Side-chain swaps in a minibinder against a Microbulbifer YdhG-like protein

The starting design was a helical minibinder of 71 residues, set against a YdhG-like domain-containing protein from Microbulbifer, mainly through its fifth helix. All structures and binding effects described here were predicted by computation, not measured.

Target sequence: MDTSSQSIPTSIPSLLADYLSPLSPQRSERLHKLHNLVTANYPDANLSLKYKMPTYEQGAGWVALASQKQYVSVYTCERAHIQPYLDKHPKTKCGTGCLNFRDNDDIVFEDLKPVLASAFSKK

Starting binder sequence: NILEYLASKNPKFGELAKKYENEFEKAKTKKEYEKVAEKAAAKAKNDPDRTEFKVYSYDYYEKYLKEKLAQ

A model of the two together, with the target as the first chain:
Amino acid sequence: MDTSSQSIPTSIPSLLADYLSPLSPQRSERLHKLHNLVTANYPDANLSLKYKMPTYEQGAGWVALASQKQYVSVYTCERAHIQPYLDKHPKTKCGTGCLNFRDNDDIVFEDLKPVLASAFSKK
Amino acid sequence: NILEYLASKNPKFGELAKKYENEFEKAKTKKEYEKVAEKAAAKAKNDPDRTEFKVYSYDYYEKYLKEKLAQ
């Protein structure tokens, strides 16, 4: 029996609200927009504070969002997931499998869609 | 094993984890595993590496160890 028709509030879950509350308005807005991007495209992904940051899981795939000292980060489990964004935006700061957006960096949300698709297609 | 998993993400993570191989193998609970992961991560060269090392260590736990280790 599918319970997806049950009325569950998804506009801003309380655990995300708690994560965002101590952040600057800019950081909160950026993370809220990233959250909306994930949930709009993957509404069945489960949100938790796994890894001590907002983490979205669907099957074996996951993406995590965080406010770090110098940037807002999008984490994935491997380099290949973020490469489509880096190909279009080569000056973007990054780690091994994460994108790091400084406060003055633009986030091109449309170009994150292939990143999410790759991360959530993980077997 | 965790060393192979971390090395597959980046060889430097495998090298870092290797220094704590015995401690990882001896962890019997989630809390002990997380403590080893945090201790190893603290030896990373910079903040991004520390955070990613922990994230990938926890990912390995969730995939392969959660059923075997006590909470």
């Amino acid at each position: 029996m599918d319970t997806s028709s049950q009325s569950i509030p998804t506009s801003i879950p309380s655990l995300l609200a708690d994560y965002l509350s101590p952040l600057s308005p800019q950081r909160s807005e950026r993370l809220h927009k990233l959250h909306n991007l994930v949930t709009a495209n993957y509404p069945d992904a489960n949100l938790s504070l796994k890894y001590k940051m907002p983490t979205y899981e669907q099957g074996a795939g996951w993406v995590a969002l965080a406010s770090q000292k110098q940037y807002v980060s999008v984490y994935t489990c491997e380099r290949a997931h973020i490469q489509p964004y880096l190909d279009k935006h080569p000056k973007t700061k990054c780690g091994t499998g994460c994108l790091n957006f400084r406060d003055n960096d633009d986030i091109v949300f449309e170009d994150l869609k292939p990143v999410l698709a790759s991360a959530f297609s993980k077997k | 094993n965790i060393l192979e998993y971390l090395a597959s993400k980046n060889p430097k993570f495998g090298e870092l984890a290797k220094k704590y191989e015995n401690e990882f193998e001896k962890a019997k609970t989630k809390k002990e595993y997380e403590k080893v992961a945090e201790k190893a991560a603290a030896k990373a060269k910079n903040d991004p590496d520390r955070t990613e090392f922990k994230v990938y260590s926890y990912d390995y736990y969730e995939k392969y160890l959660k059923e075997k280790l006590a909470q």

The helix lay across target strand residues W62, Y75 and C98 and the nearby loops, reaching from target Y71 at one end to target K50 at the other. Binder K9 and N10 added hydrogen bonds from outside this helix. Each trial made swaps in the best binder so far, called the parent sequence, and was compared with it.

Trial 1. K9F and Y58V were made together. Binder K9 had hydrogen-bonded to the target C77 backbone, near the like charge of target K122, and binder Y58 had rested on target Y51. Predicted binding went down, and the parent was kept. No reliable pose emerged. Phenylalanine cannot donate a side-chain hydrogen bond and valine is much shorter than tyrosine, so either swap could have been responsible.

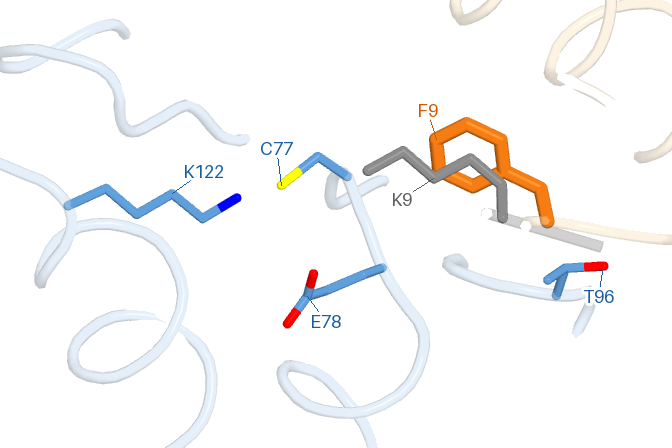
K9F near target C77, E78, T96 and K122, with the old side chain gray, the new one orange and target residues blue. In every panel, a dashed line is a polar contact in that particular model; some don't hold up in repeat predictions, and the text doesn't count them.

Trial 2. E52L was paired with E62R. Binder E52 had packed against target Y75, G95, T96 and C98 and hydrogen-bonded to the backbone of T96, G97 and C98; binder E62 had formed a salt bridge with target K50. This binder was predicted to bind about as strongly as the parent, which stayed. The pose shifted: L52 met target W62, and R62 faced the like charge of target K50. New contacts, including binder E34 with target K52 and binder D49 with the target T96 backbone, may have offset the losses.

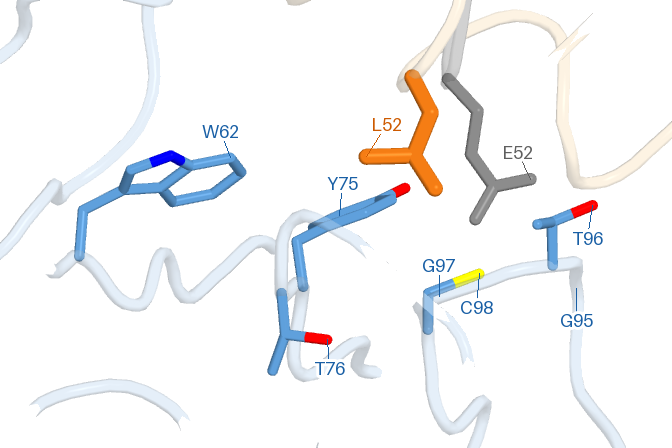
E52L with target W62, Y75, T76 and G95 through C98.

Trial 3. E52H alone replaced the glutamate that held the target backbone from T96 to C98. Modeling suggested that the binder lost affinity, and the swap was dropped. Its placement was uncertain. A carboxylate suits a run of backbone NH groups, an arrangement that a mostly neutral imidazole probably could not reproduce.

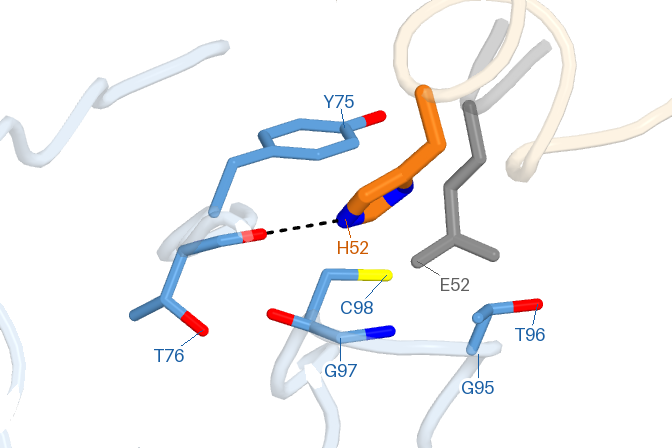
E52H beside target Y75, T76 and G95 through C98.

Trial 4. E52F, V55A and E62Q altered the backbone-binding glutamate, a valine lying on target Y51 and W62, and the partner of target K50. Put simply, the binder was expected to stick far less tightly, and the parent remained. It had no dependable pose. Hydrogen bonding, nonpolar bulk and a charge pair were all at stake, and their costs could not be separated.

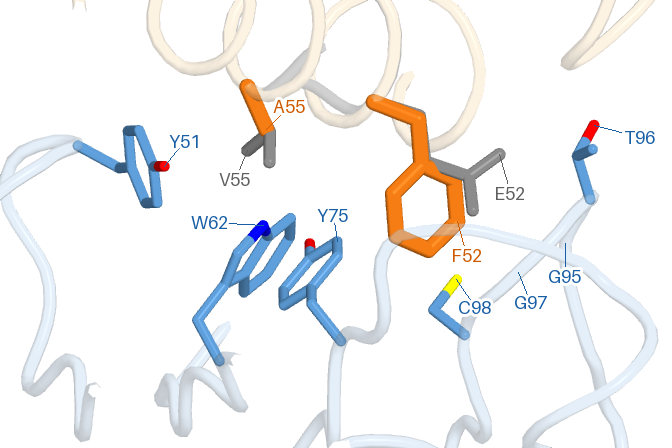
E52F and V55A laid onto the earlier design's pose, with target Y51, W62, Y75 and G95 through C98.

Trial 5. E52R reversed the charge of the side chain that met target G95 through C98. In silico, it lowered affinity sharply and was discarded. No convincing complex formed. Arginine is long and donates hydrogen bonds, so it was probably a poor match for a site that had accommodated an acceptor.

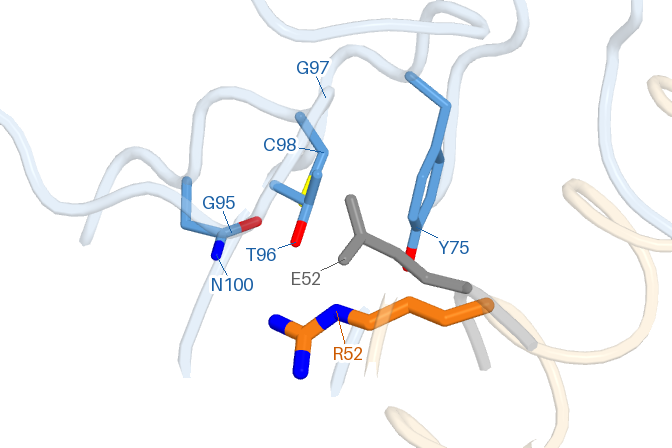
E52R near target Y75, G95 through C98 and N100.

Trial 6. E38I, Y56R and E62S were combined. Binder E38 had no steady contact, Y56 had hydrogen-bonded to the target T76 backbone and packed on target C77, and E62 had paired with target K50. Computed affinity decreased greatly, leaving the parent in place. The pose was unresolved. Losing the ring or the salt bridge seemed likelier to matter than the change at position 38.

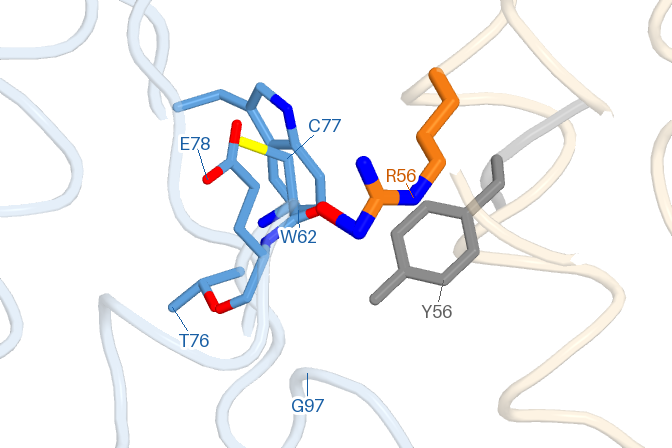
Y56R with target W62, T76, C77, E78 and G97.

Trial 7. K54I replaced a fifth-helix lysine that made no lasting contact with the target. Predicted binding went up, and this became the parent. I54 made no steady contact either, but binder V55 took over packing on target Y75 from binder T51 and E52. The effect was presumably indirect, perhaps a change in how the helix sat.

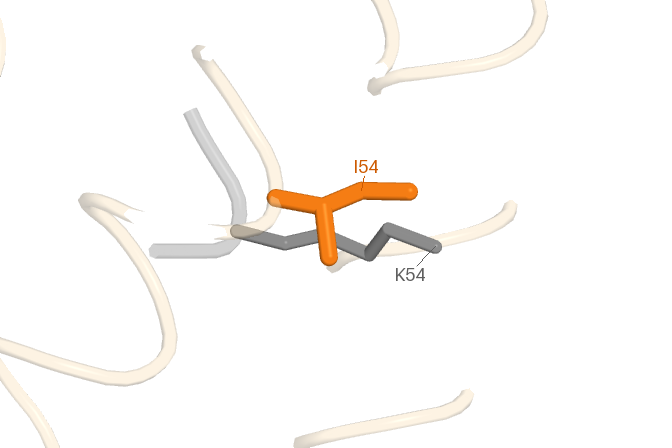
K54I, with no target residue close enough to be drawn.

Trial 8. L3I and A37M changed residues without steady target contacts, while Y56K replaced a tyrosine that touched target C77 and bonded to the backbone of target T76 and now G97. This binder was predicted to bind much more weakly and was set aside. It found no settled position. Y56K, the only swap at a contact, was the likeliest cause.

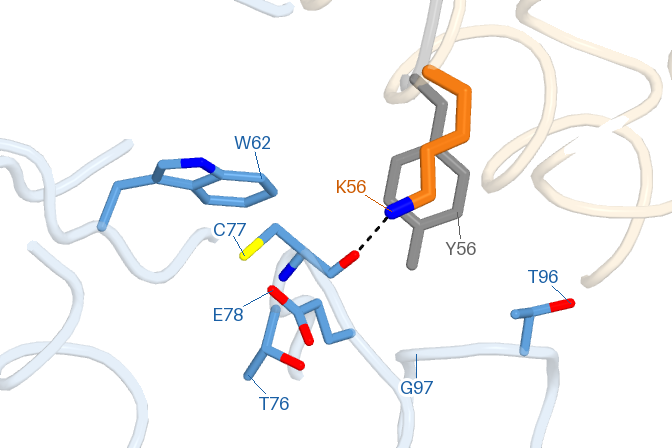
Y56K near target W62, T76, C77, E78, T96 and G97.

Trial 9. Y56L, D59L and E62I made polar contact residues aliphatic. Besides the hold of binder Y56 on target T76, C77 and G97, D59 had packed against and hydrogen-bonded to target Y51 and W62, and E62 had paired with target K50. Modeling suggested a large loss of affinity, so the parent stood. No pose was trustworthy. Nonpolar surface apparently could not replace these polar interactions together.

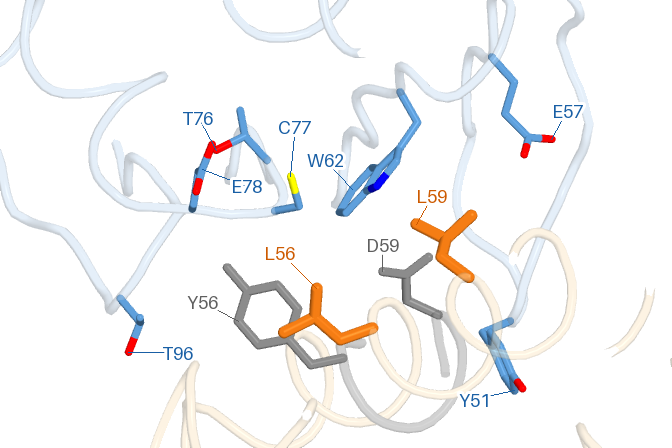
Y56L and D59L among target Y51, W62, T76, C77 and neighboring residues.

Trial 10. K9R, E38Q and E62W came next. In this parent, binder K9 bonded to the target C77 backbone, while E38 and E62 formed salt bridges with target K52 and K50, respectively. The binder was expected to stick more tightly, and all three swaps were carried forward. R9 only grazed target C77 and T96, and Q38 had no steady partner. Binder W62 packed on target K50 and Y51 and hydrogen-bonded to the K50 backbone, while binder D47 gained a bond to target Y71. The indole's broad face and NH offered a plausible explanation, though that swap was not isolated.

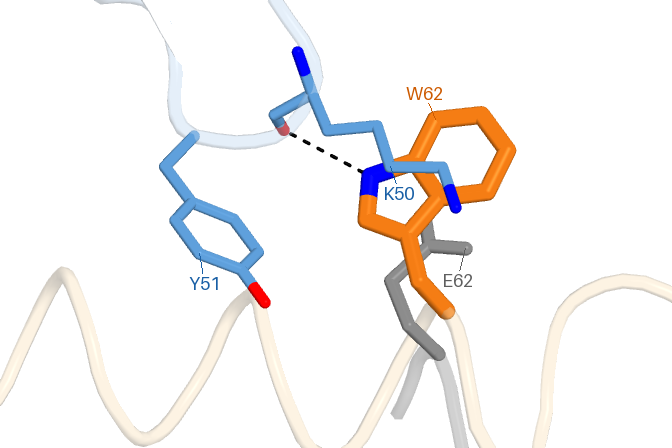
E62W beside target K50 and Y51.

Trial 11. E34I, Y56L and D59N were made together. Binder E34 had formed a salt bridge with target K52, Y56 had touched target W62, T76 and C77, and D59 had engaged target Y51 and W62. In silico, affinity fell steeply, and the swaps were dropped. The binder could not be placed with confidence. Loss of Y56 again accompanied a large decline, but removing the acidic groups may have contributed.

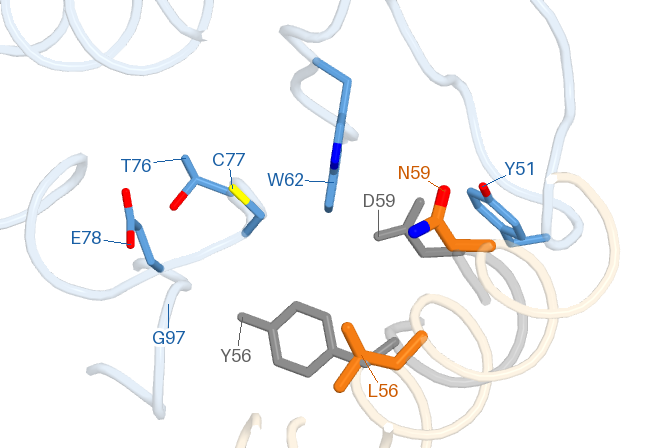
Y56L and D59N with target Y51, W62, T76, C77, E78 and G97.

Trial 12. A37M changed an alanine with no steady contact, and D59E lengthened an aspartate that bonded to target Y51 and packed on target Y51 and W62. Computed affinity increased, giving a new parent. E59 kept that packing but hydrogen-bonded to target W62 instead, and binder R9 settled onto target C77; the bond from binder D47 was lost. The extra methylene may have improved reach, although M37, still without steady contact, could have helped indirectly.

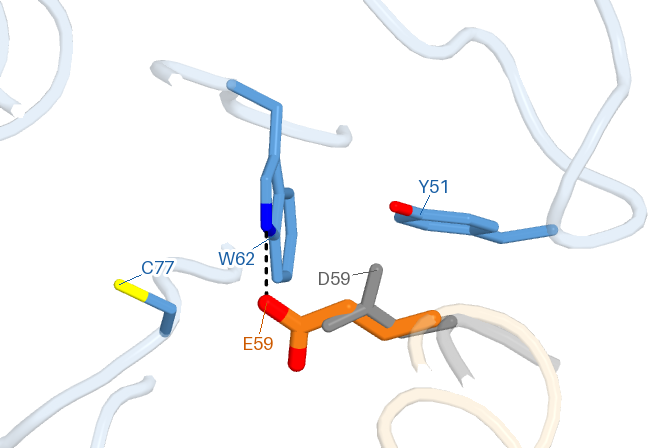
D59E near target Y51, W62 and C77.

Trial 13. F13Y, E52R and Y56T were combined. Binder F13 had only brushed target T96, whereas E52 and Y56 had bonded to the target backbone around T96 and T76. Predicted binding went far down, and the parent was retained. No reliable pose remained. E52R had been damaging alone in trial 5 and might have sufficed here.

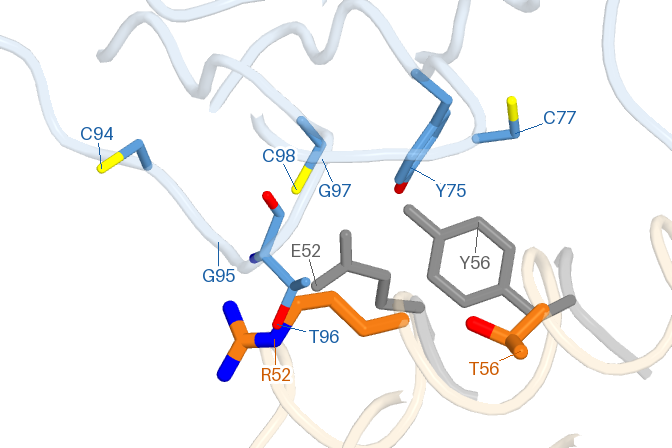
E52R and Y56T with target Y75, C77 and C94 through C98.

Trial 14. R9K and W62E restored starting residues where the binder touched target C77, K50 and Y51, and Y56L removed the ring lying on target W62 and C77. This binder was predicted to bind far more weakly and was not kept. Its pose was undetermined. Since K9 and E62 had supported a pose earlier, suspicion fell chiefly on Y56L.

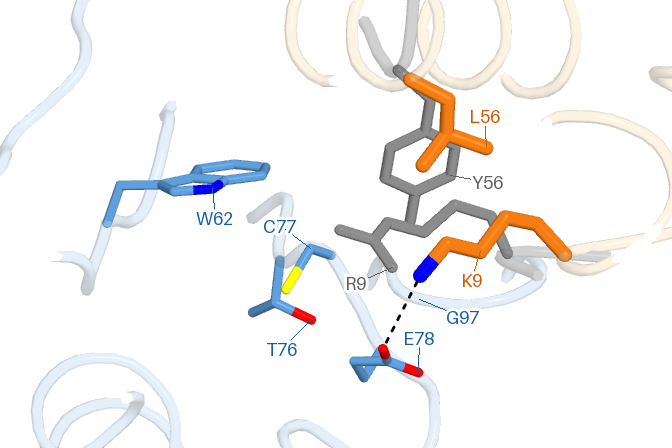
Y56L and R9K, with target W62, T76, C77, E78 and G97.

Trial 15. Q38D put an acid in place of a fourth-helix glutamine that had no steady target contact. Modeling suggested that the binder lost much affinity, and Q38 stayed. Yet D38 formed a salt bridge with target K52, and binder T51 and E52 gained contacts, while binder R9 lost its hold on target C77. The short aspartate may have pulled the binder askew, but the contacts did not explain so large a decline.

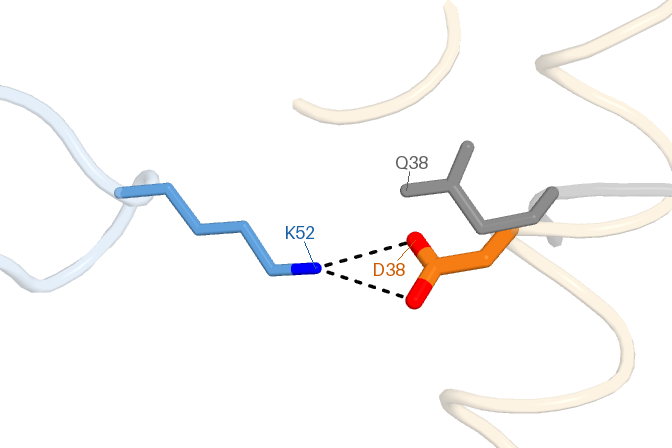
Q38D beside target K52.

Trial 16. R9M, Y58F and E59Q each removed a polar group or charge. Binder R9 had bonded to the target C77 backbone, Y58 had packed on target Y51 and K52, and E59 had bonded to target W62. The binder was expected to stick much less tightly, so the parent stood. M9 kept only packing, F58 touched only target Y51, and Q59 bonded to target Y51 instead. The E34 salt bridge to target K52 and the bond from binder W62 to target K50 also disappeared, suggesting that several losses added up.

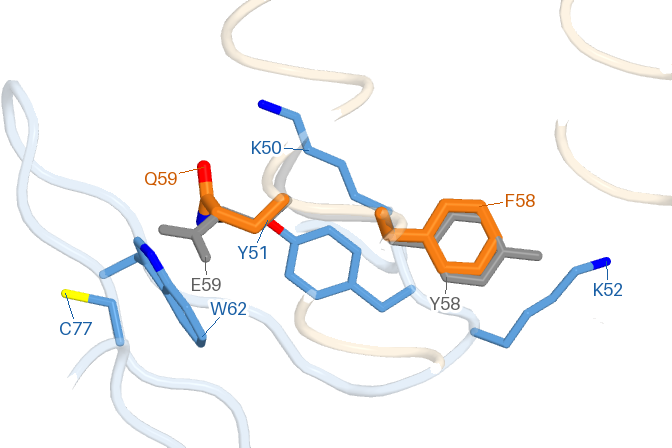
E59Q and Y58F with target K50, Y51, K52, W62 and C77.

Trial 17. Y56P alone replaced the tyrosine that packed on target W62 and C77 and bonded to the target T76 and G97 backbone. In silico, it cut affinity severely and was discarded. No credible pose was found. Proline lacks the aromatic ring and hydroxyl and also tends to break helices, so the decline could not be assigned to lost contacts alone.

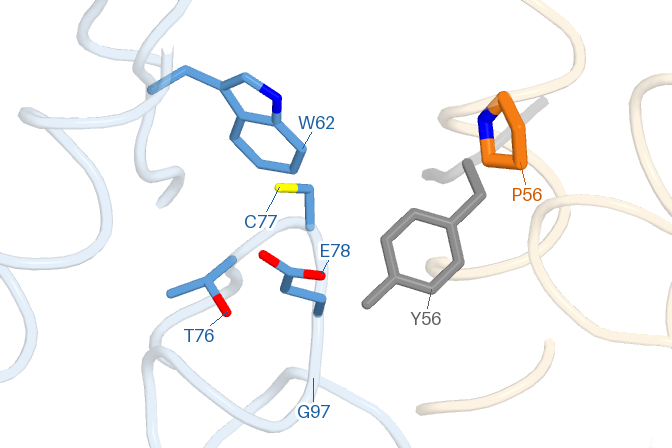
Y56P near target W62, T76, C77, E78 and G97.

Trial 18. T51S removed a methyl group from a threonine that packed on target Q68 and hydrogen-bonded to target Y75. Computed affinity increased, and the swap was kept. S51 hydrogen-bonded to target Q68 instead. The smaller side chain may have let its hydroxyl turn more freely toward that amide.

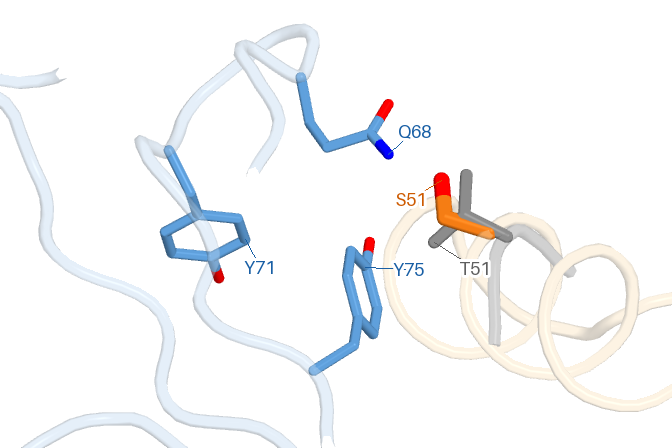
T51S with target Q68, Y71 and Y75.

The best design carried K9R, A37M, E38Q, T51S, K54I, D59E and E62W. Its modeled interface was confident, and it was predicted to bind far better than the start.

Final binder sequence: NILEYLASRNPKFGELAKKYENEFEKAKTKKEYEKVMQKAAAKAKNDPDRSEFIVYSYEYYWKYLKEKLAQ

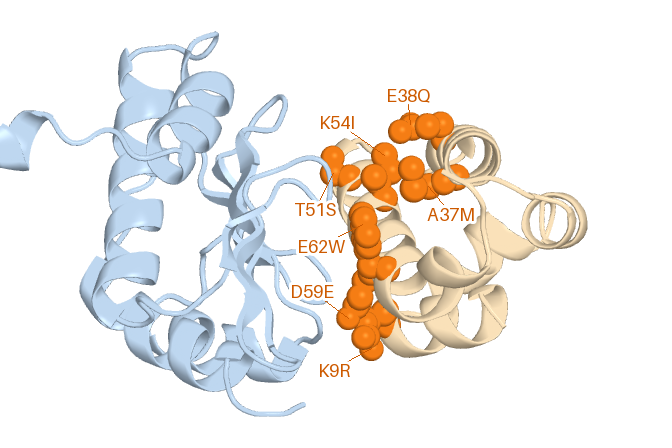
The final complex, with the target pale blue, the binder pale orange and side chains that differ from the start as orange spheres.

For this target, the predictions favored a fifth helix combining backbone hydrogen bonds with aromatic packing. Binder E52 supplied an acceptor for the target T96 to C98 backbone, and Y56 supplied a ring against target W62 and C77 and a hydroxyl for the T76 and G97 backbone. Around them, the favored binder had nonpolar V55 on target M53, W62 and Y75, aromatic Y58 on target Y51 and K52, and a small hydroxyl at position 51 for target Q68. Glutamate at 59 met target W62, and tryptophan at 62 covered target K50 and Y51, although both arrived with other swaps. Binder R9 and N10 donated or shared hydrogen bonds with target C77 and T96, E34 paired with target K52, and I54 helped without steady contact.

The predictions argued against histidine or arginine at binder position 52, where leucine broke even only alongside E62R and in a shifted pose. They also disfavored every variant that replaced Y56, though only proline was tried alone, and aspartate at 38, whose added salt bridge came with much weaker predicted binding.